# Changes to a minibinder for ribosomal protein L23a

The target is 60S ribosomal protein L23a from Theria.

Target sequence: VKKIEDNNTLVFIVNVKANKHQIKQAVKKLYDIDVAKINTLIRPDGEKKAYVRLAPDYDALEVANKIGII

Starting binder: QHHGGGRPLTVADMKRIMRRMRARISEFSDADKLAMVRAIARQDAERFRQLLEKFPAIFPGEDVDLMVNALEEDDQEGITLLSVAFQALLQ

Co-folded model of the target and the binder:
Amino acid sequence: VKKIEDNNTLVFIVNVKANKHQIKQAVKKLYDIDVAKINTLIRPDGEKKAYVRLAPDYDALEVANKIGII
Amino acid sequence: QHHGGGRPLTVADMKRIMRRMRARISEFSDADKLAMVRAIARQDAERFRQLLEKFPAIFPGEDVDLMVNALEEDDQEGITLLSVAFQALLQ
Repeated sequence: VKKIEDNNTLVFIVNVKANKHQIKQAVKKLYDIDVAKINTLIRPDGEKKAYVRLAPDYDALEVANKIGII
Repeated sequence: QHHGGGRPLTVADMKRIMRRMRARISEFSDADKLAMVRAIARQDAERFRQLLEKFPAIFPGEDVDLMVNALEEDDQEGITLLSVAFQALLQ
């Protein structure tokens, strides 16, 4: 799922077993960015979505472009 | 002969694979992208392998085995790396 919201947030579909720490570490290690906050929710179909808000000195659109999606 | 059931997927491995995916990103349909992401999230190793094998120029057999092994061995760190990396296909 590709979403970049006004609140500087990237959205990831993750394994339901993934906790916020694992998600934060994966994002930091793969993209070398600071994460301000992670919120997760589990959809009725069992999919977990992670809403990863970036630190203020990072721009979600610029980061998405840097990792090669746009 | 198979030694040790495969080695763990590392950050370096994932970054190398991501470079190949980015170089050929146009080969993935939106449906392919979502199917791969969902297979990882659901830990469906058989389905993930089938999807990866459709793109042998991007995912040679050694990389397919490495990624699928993370799902088969319930390597949560590796599975989370895969989930985050493959979202680049959707973002």

Nothing here has been made or tested, and all structures and outcomes are computed predictions.

## Round 1: Q87→W

Under Q87→W, the interface is predicted to become neither stronger nor weaker. In binder helix 5, Q87 lies against the target's strand at F12 and I13, hydrogen-bonding to the I13 backbone. Tryptophan bonds to the target's V11 backbone instead and contacts its V11, F12 and I67, while the binder's L90 and Q91 reach target K3. These gains may simply offset the lost hold on I13. Q87 stays.

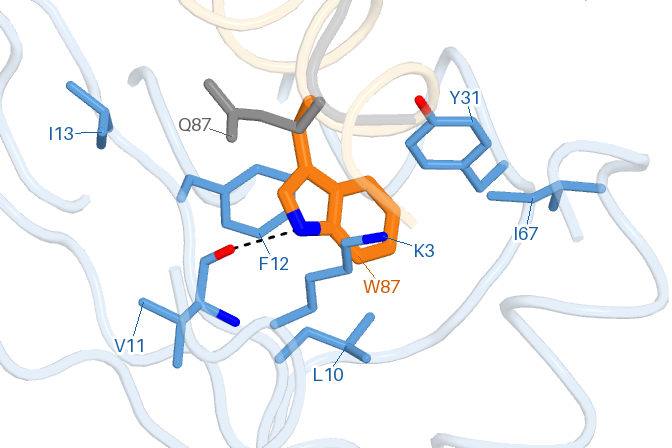
Q87→W, with the old side chain in gray, the new one in orange and target residues, including V11, F12, I13 and I67, in blue. Dashes in these pictures mark polar contacts in a single prediction; the description keeps to bonds found in a majority of the models.

## Round 2: S83→K

Relative to the parent sequence, S83→K makes the predicted interaction much weaker. S83, in helix 5, rests against target V14. Lysine yields no reliable binding pose, so its contacts cannot be read. A long, charged side chain probably fits poorly this close to the strand, and the change is dropped.

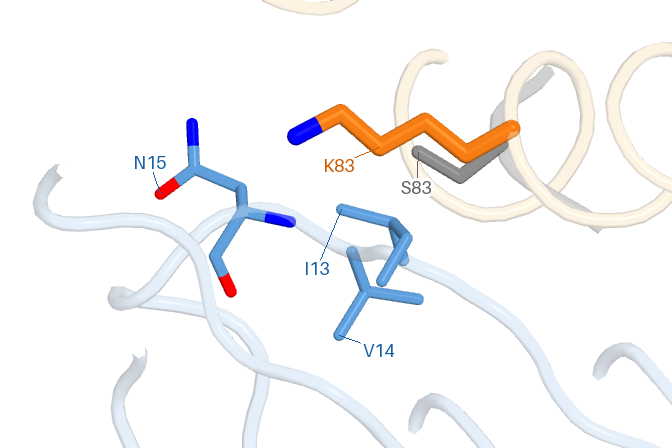
S83→K beside target I13, V14 and N15.

## Round 3: S83→Y

Variant S83→Y shows a large loss in predicted affinity. Again the complex cannot be modelled with confidence. An uncharged ring fares as badly as lysine, which suggests that size is the problem beside target V14. Serine stays.

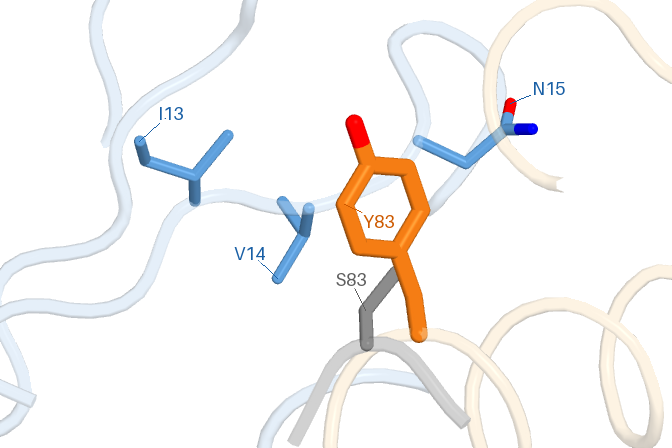
S83→Y beside target I13, V14 and N15.

## Round 4: R42→T

Under R42→T, the modelled interface becomes weaker. R42, in binder helix 2, forms a salt bridge with target E47. The short, neutral threonine makes no lasting contact with the target. The neighboring binder residue Q43 adds packing against target N15, but the change is not kept.

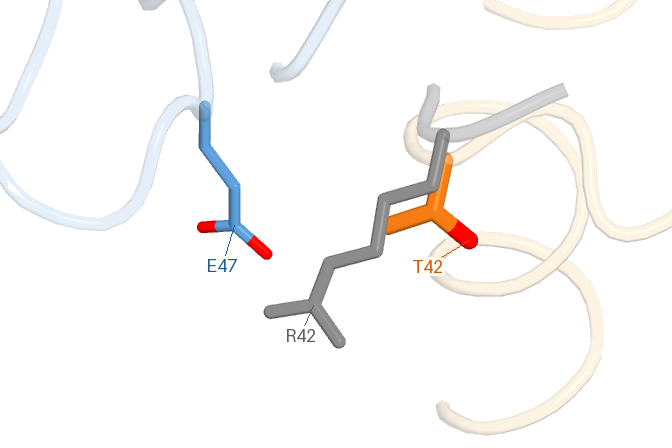
R42→T with target E47.

## Round 5: Q43→M

Compared with the parent sequence, Q43→M weakens predicted binding. Q43, in a binder loop, hydrogen-bonds to target N15. Methionine only leans against that residue, and a polar partner probably suits the asparagine's amide better. Binder S83 gains a hydrogen bond to the N15 backbone, apparently too little to compensate. Q43 stays.

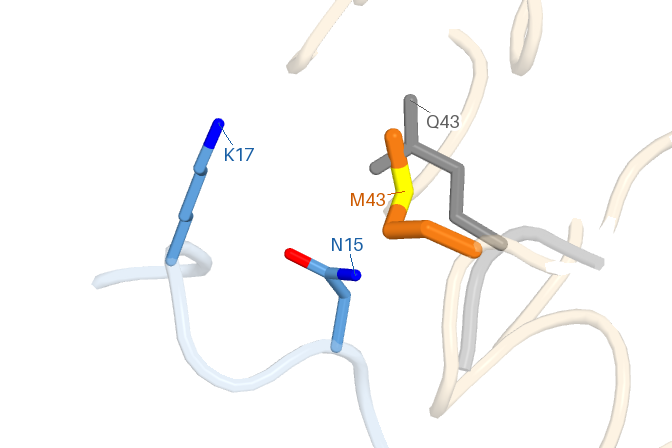
Q43→M near target N15 and K17.

## Round 6: R42→K

Variant R42→K has about the same predicted affinity as the parent sequence. Lysine loses the salt bridge to target E47 and only grazes target N15. The missing bridge alone therefore cannot explain the threonine result. A long, positive side chain may help here even without direct pairing. R42 is retained.

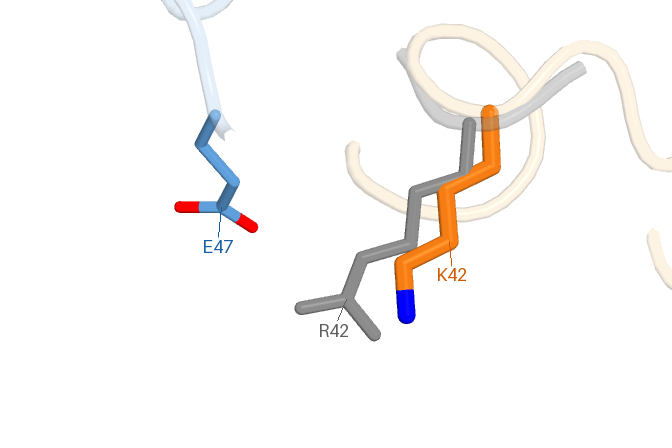
R42→K with target E47.

## Round 7: A41→D

With A41→D, the interface is expected to weaken. Either residue hydrogen-bonds from the helix 2 backbone to target N15, but three salt bridges vanish with aspartate: binder R38 and R42 to target E47, and binder E77 to target K29. The added negative charge may repel E47 or distract the nearby arginines. Alanine stays.

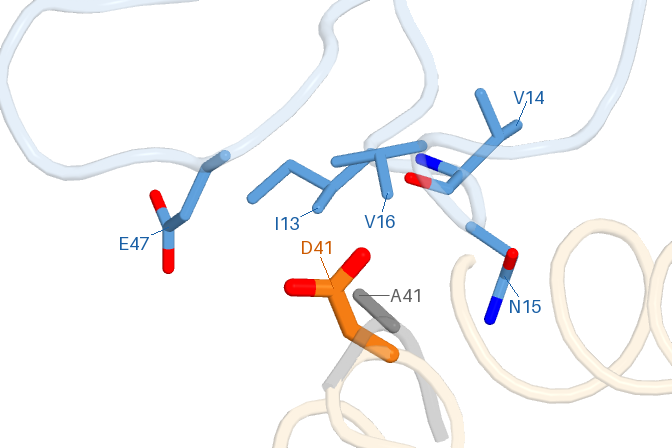
A41→D with target I13 through V16 and E47.

## Round 8: A85→K

Relative to the parent sequence, A85→K makes the modelled interaction weaker. A85, in helix 5, only brushes target L30 and Y31. Lysine packs against both, and binder R22 and T80 gain contacts with target I70 and A26, respectively. However, M14 and K15 in binder helix 1 lose target L30, and K15 also loses its hydrogen bond to the target's K29 backbone. Lysine seems to crowd out helix 1 while bringing charge to a hydrophobic patch. It is not kept.

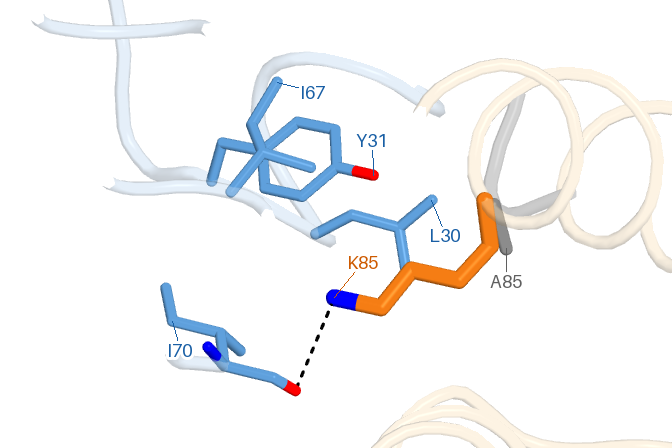
A85→K with target L30, Y31, I67 and I70.

## Round 9: Q76→N

Variant Q76→N leaves predicted affinity about level. Both amides pack against target K17 from helix 5, so the shorter one appears to do the same job. Binder I40 and S83 pick up hydrogen bonds with target N15, to no clear benefit. The parent sequence stands.

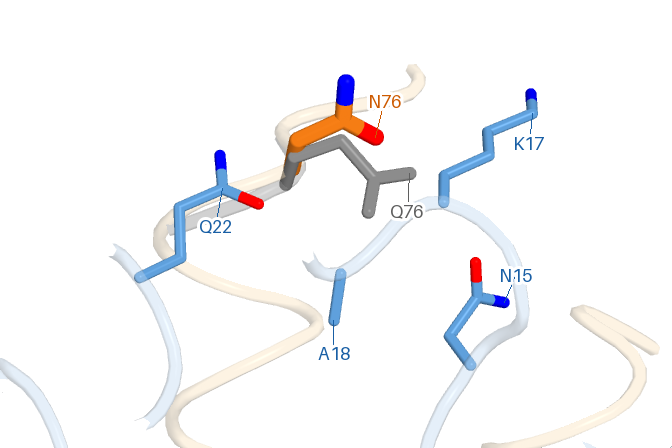
Q76→N near target N15, K17, A18 and Q22.

## Round 10: A85→L

Under A85→L, the computed interface is about as strong as before. Like alanine, leucine hardly reaches target L30 and Y31. Binder A41 gains target V14 and binder T80 gains target A26, while binder K15 loses its contacts with target K29 and L30. Binder M14 keeps its hold on L30, which may be one reason leucine is tolerated better than lysine. A85 stays.

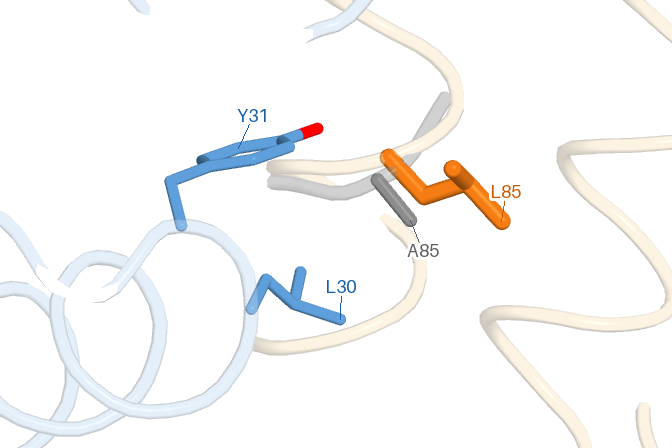
A85→L beside target L30 and Y31.

## Round 11: V84→I

Against the parent sequence, V84→I strengthens the predicted interaction. This helix 5 residue sits in a hydrophobic pocket formed by target F12, A26, V27, L30 and Y31. Isoleucine touches the same residues, although valine's backbone hydrogen bond to Y31 is not seen in this model. The extra carbon probably fills the pocket more snugly. I84 becomes part of the parent sequence.

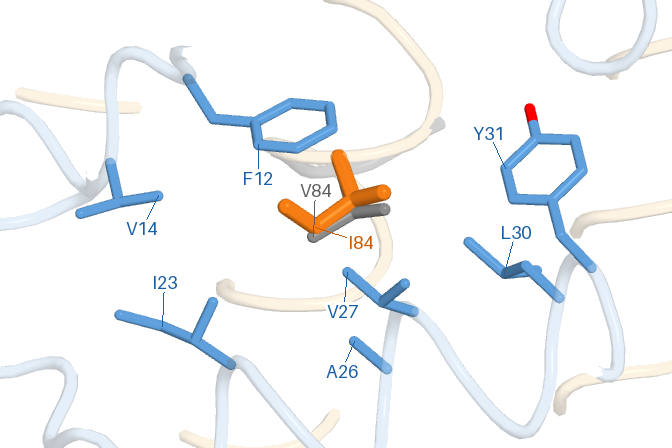
V84→I among target F12, A26, V27, L30 and Y31.

## Round 12: Q43→M

Variant Q43→M, now on the I84 background, again loses predicted affinity. Here glutamine only skims target N15 and K17, while methionine packs against N15. The contacts do not explain this loss, though both rounds point to a preference for the polar residue. Q43 stays.

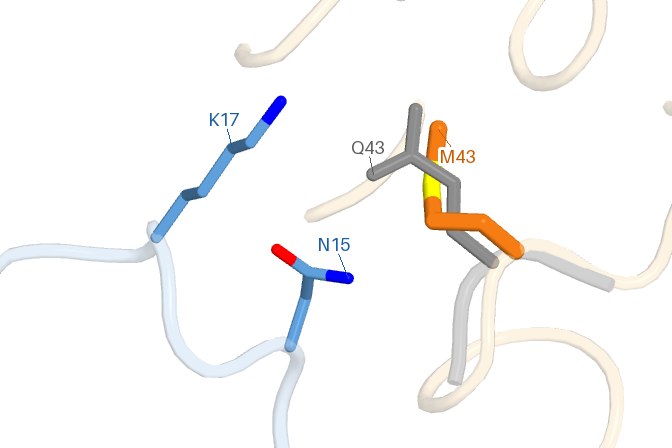
Q43→M with target N15 and K17.

## Round 13: L81→E

Under L81→E, modelled binding hardly moves. L81, in helix 5, covers target A26 and L30. Glutamate keeps A26 and exchanges L30 for a salt bridge with target K29, while binder M18 picks up L30. At this border between hydrophobic and charged surface, either chemistry seems workable. Leucine is retained.

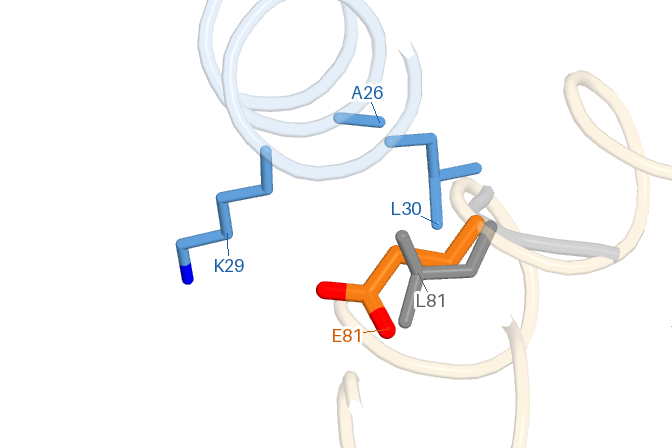
L81→E beside target A26, K29 and L30.

## Round 14: I84→W

Relative to the parent sequence, I84→W makes the predicted interaction far weaker. Tryptophan keeps target F12, V27 and Y31 and reaches I23 and I67, but gives up A26 and L30. Binder S83 also comes away from target V14. The ring likely overfills the pocket and unseats helix 5. I84 stays.

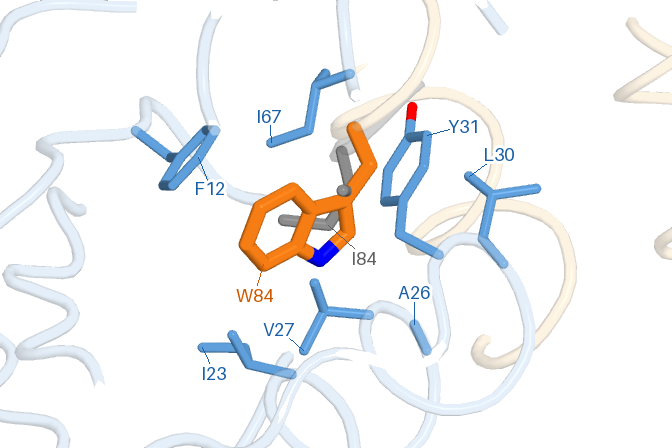
I84→W among target F12, I23, A26, V27, L30, Y31 and I67.

## Round 15: Q87→S

Variant Q87→S shows a gain in predicted affinity. Serine preserves both the contact with target F12 and the hydrogen bond to the target's I13 backbone. Binder S83 adds a bond to the target's N15 backbone, and binder M18 meets target L30. Both additions also appear in rounds without a gain, so they are an incomplete explanation. A shorter, less flexible side chain may make the I13 bond at lower cost. S87 is carried forward.

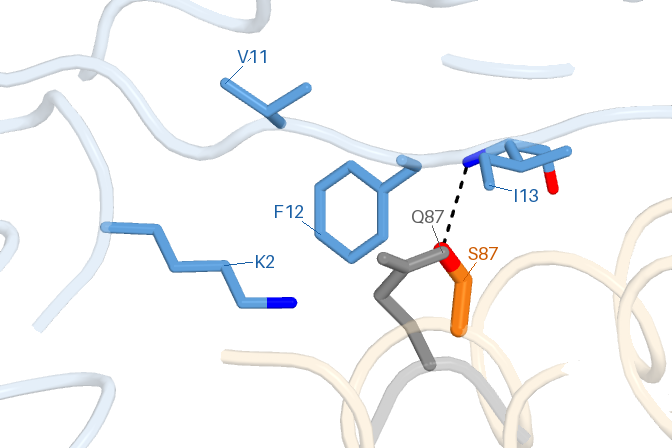
Q87→S near target K2, V11, F12 and I13.

## Round 16: Q76→M

With Q76→M, the interface is predicted to grow stronger. Glutamine contacts only target K17, whereas methionine spreads across N15, K17 and A18. Binder Q43 also recovers its hydrogen bond to N15. A flexible, nonpolar chain plausibly covers the alanine and the lysine's hydrocarbon stem better than either amide does. M76 joins the parent sequence.

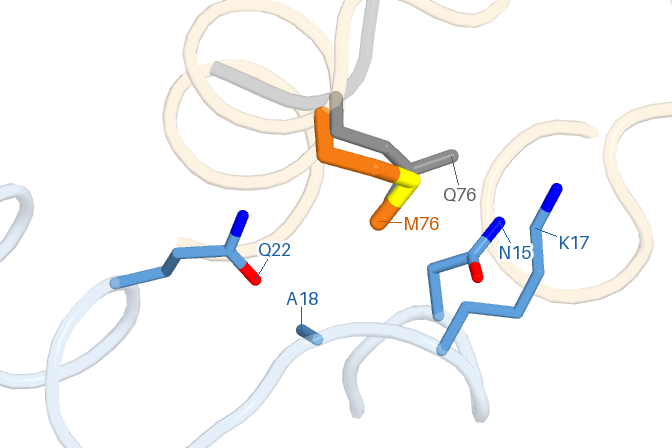
Q76→M near target N15, K17, A18 and Q22.

## Round 17: S83→A

Compared with the parent sequence, S83→A leaves the predicted interaction about the same. Alanine still rests on target V14 but lacks serine's hydrogen bond to the N15 backbone. Binder I40 also loses its bond to N15, while binder R42 regains its salt bridge with target E47. Alongside the lysine and tyrosine results, this suggests that small size matters more than the hydroxyl. S83 stays.

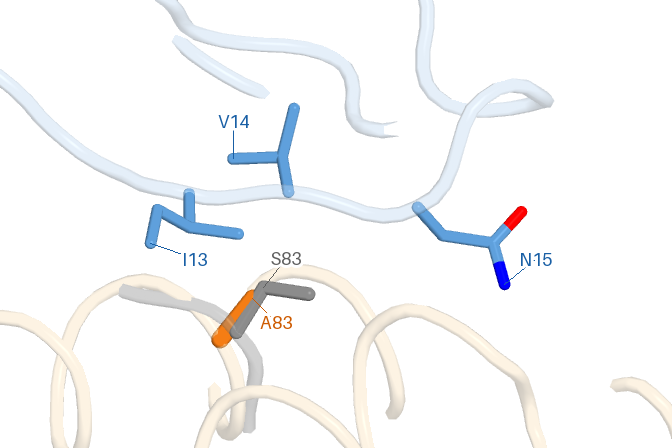
S83→A beside target I13, V14 and N15.

## The design with Q76→M + V84→I + Q87→S

The best design carries Q76→M + V84→I + Q87→S, all in helix 5. It has a confidently modelled interface and is predicted to bind far better than the starting binder.

Final sequence: QHHGGGRPLTVADMKRIMRRMRARISEFSDADKLAMVRAIARQDAERFRQLLEKFPAIFPGEDVDLMVNALEEDDMEGITLLSIAFSALLQ

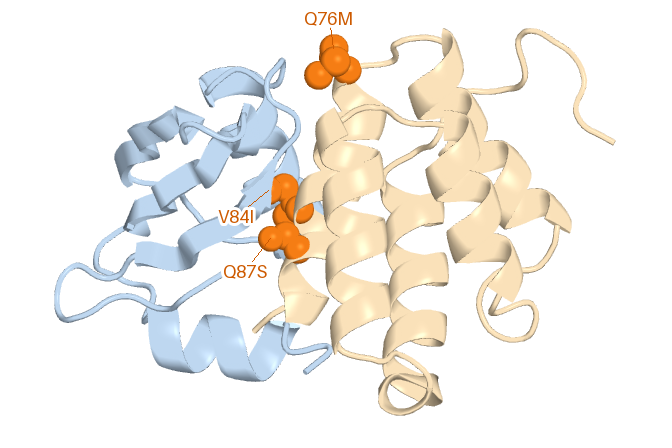
The whole final complex, with the target in pale blue, the binder in pale orange and the side chains that differ from the start as orange spheres.

## What the predictions favor against L23a

Binder helix 5 carries the core of the interface. The predictions favor a medium, branched hydrophobic residue at 84, ideally isoleucine among those tried, in the pocket between the target's F12 and its helix at A26 through Y31. Position 83 calls for serine or alanine against target V14. At 87, serine is preferred for bonding to the target's I13 backbone, and at 76, methionine for covering the target's N15, K17 and A18. Position 81 accepts leucine or glutamate, and 85 accepts alanine or leucine.

Around this core, binder M14, K15 and M18 in helix 1 cover target L30, and salt bridges join binder R38, D74 and E77 to target E47, K17 and K29, respectively. Near target N15 and E47, the models favor alanine at binder position 41, arginine or lysine at 42 and glutamine at 43.

The largest predicted penalties come from bulky side chains at binder positions 83 and 84. Aspartate at 41, threonine at 42, methionine at 43 and lysine at 85 are also best avoided.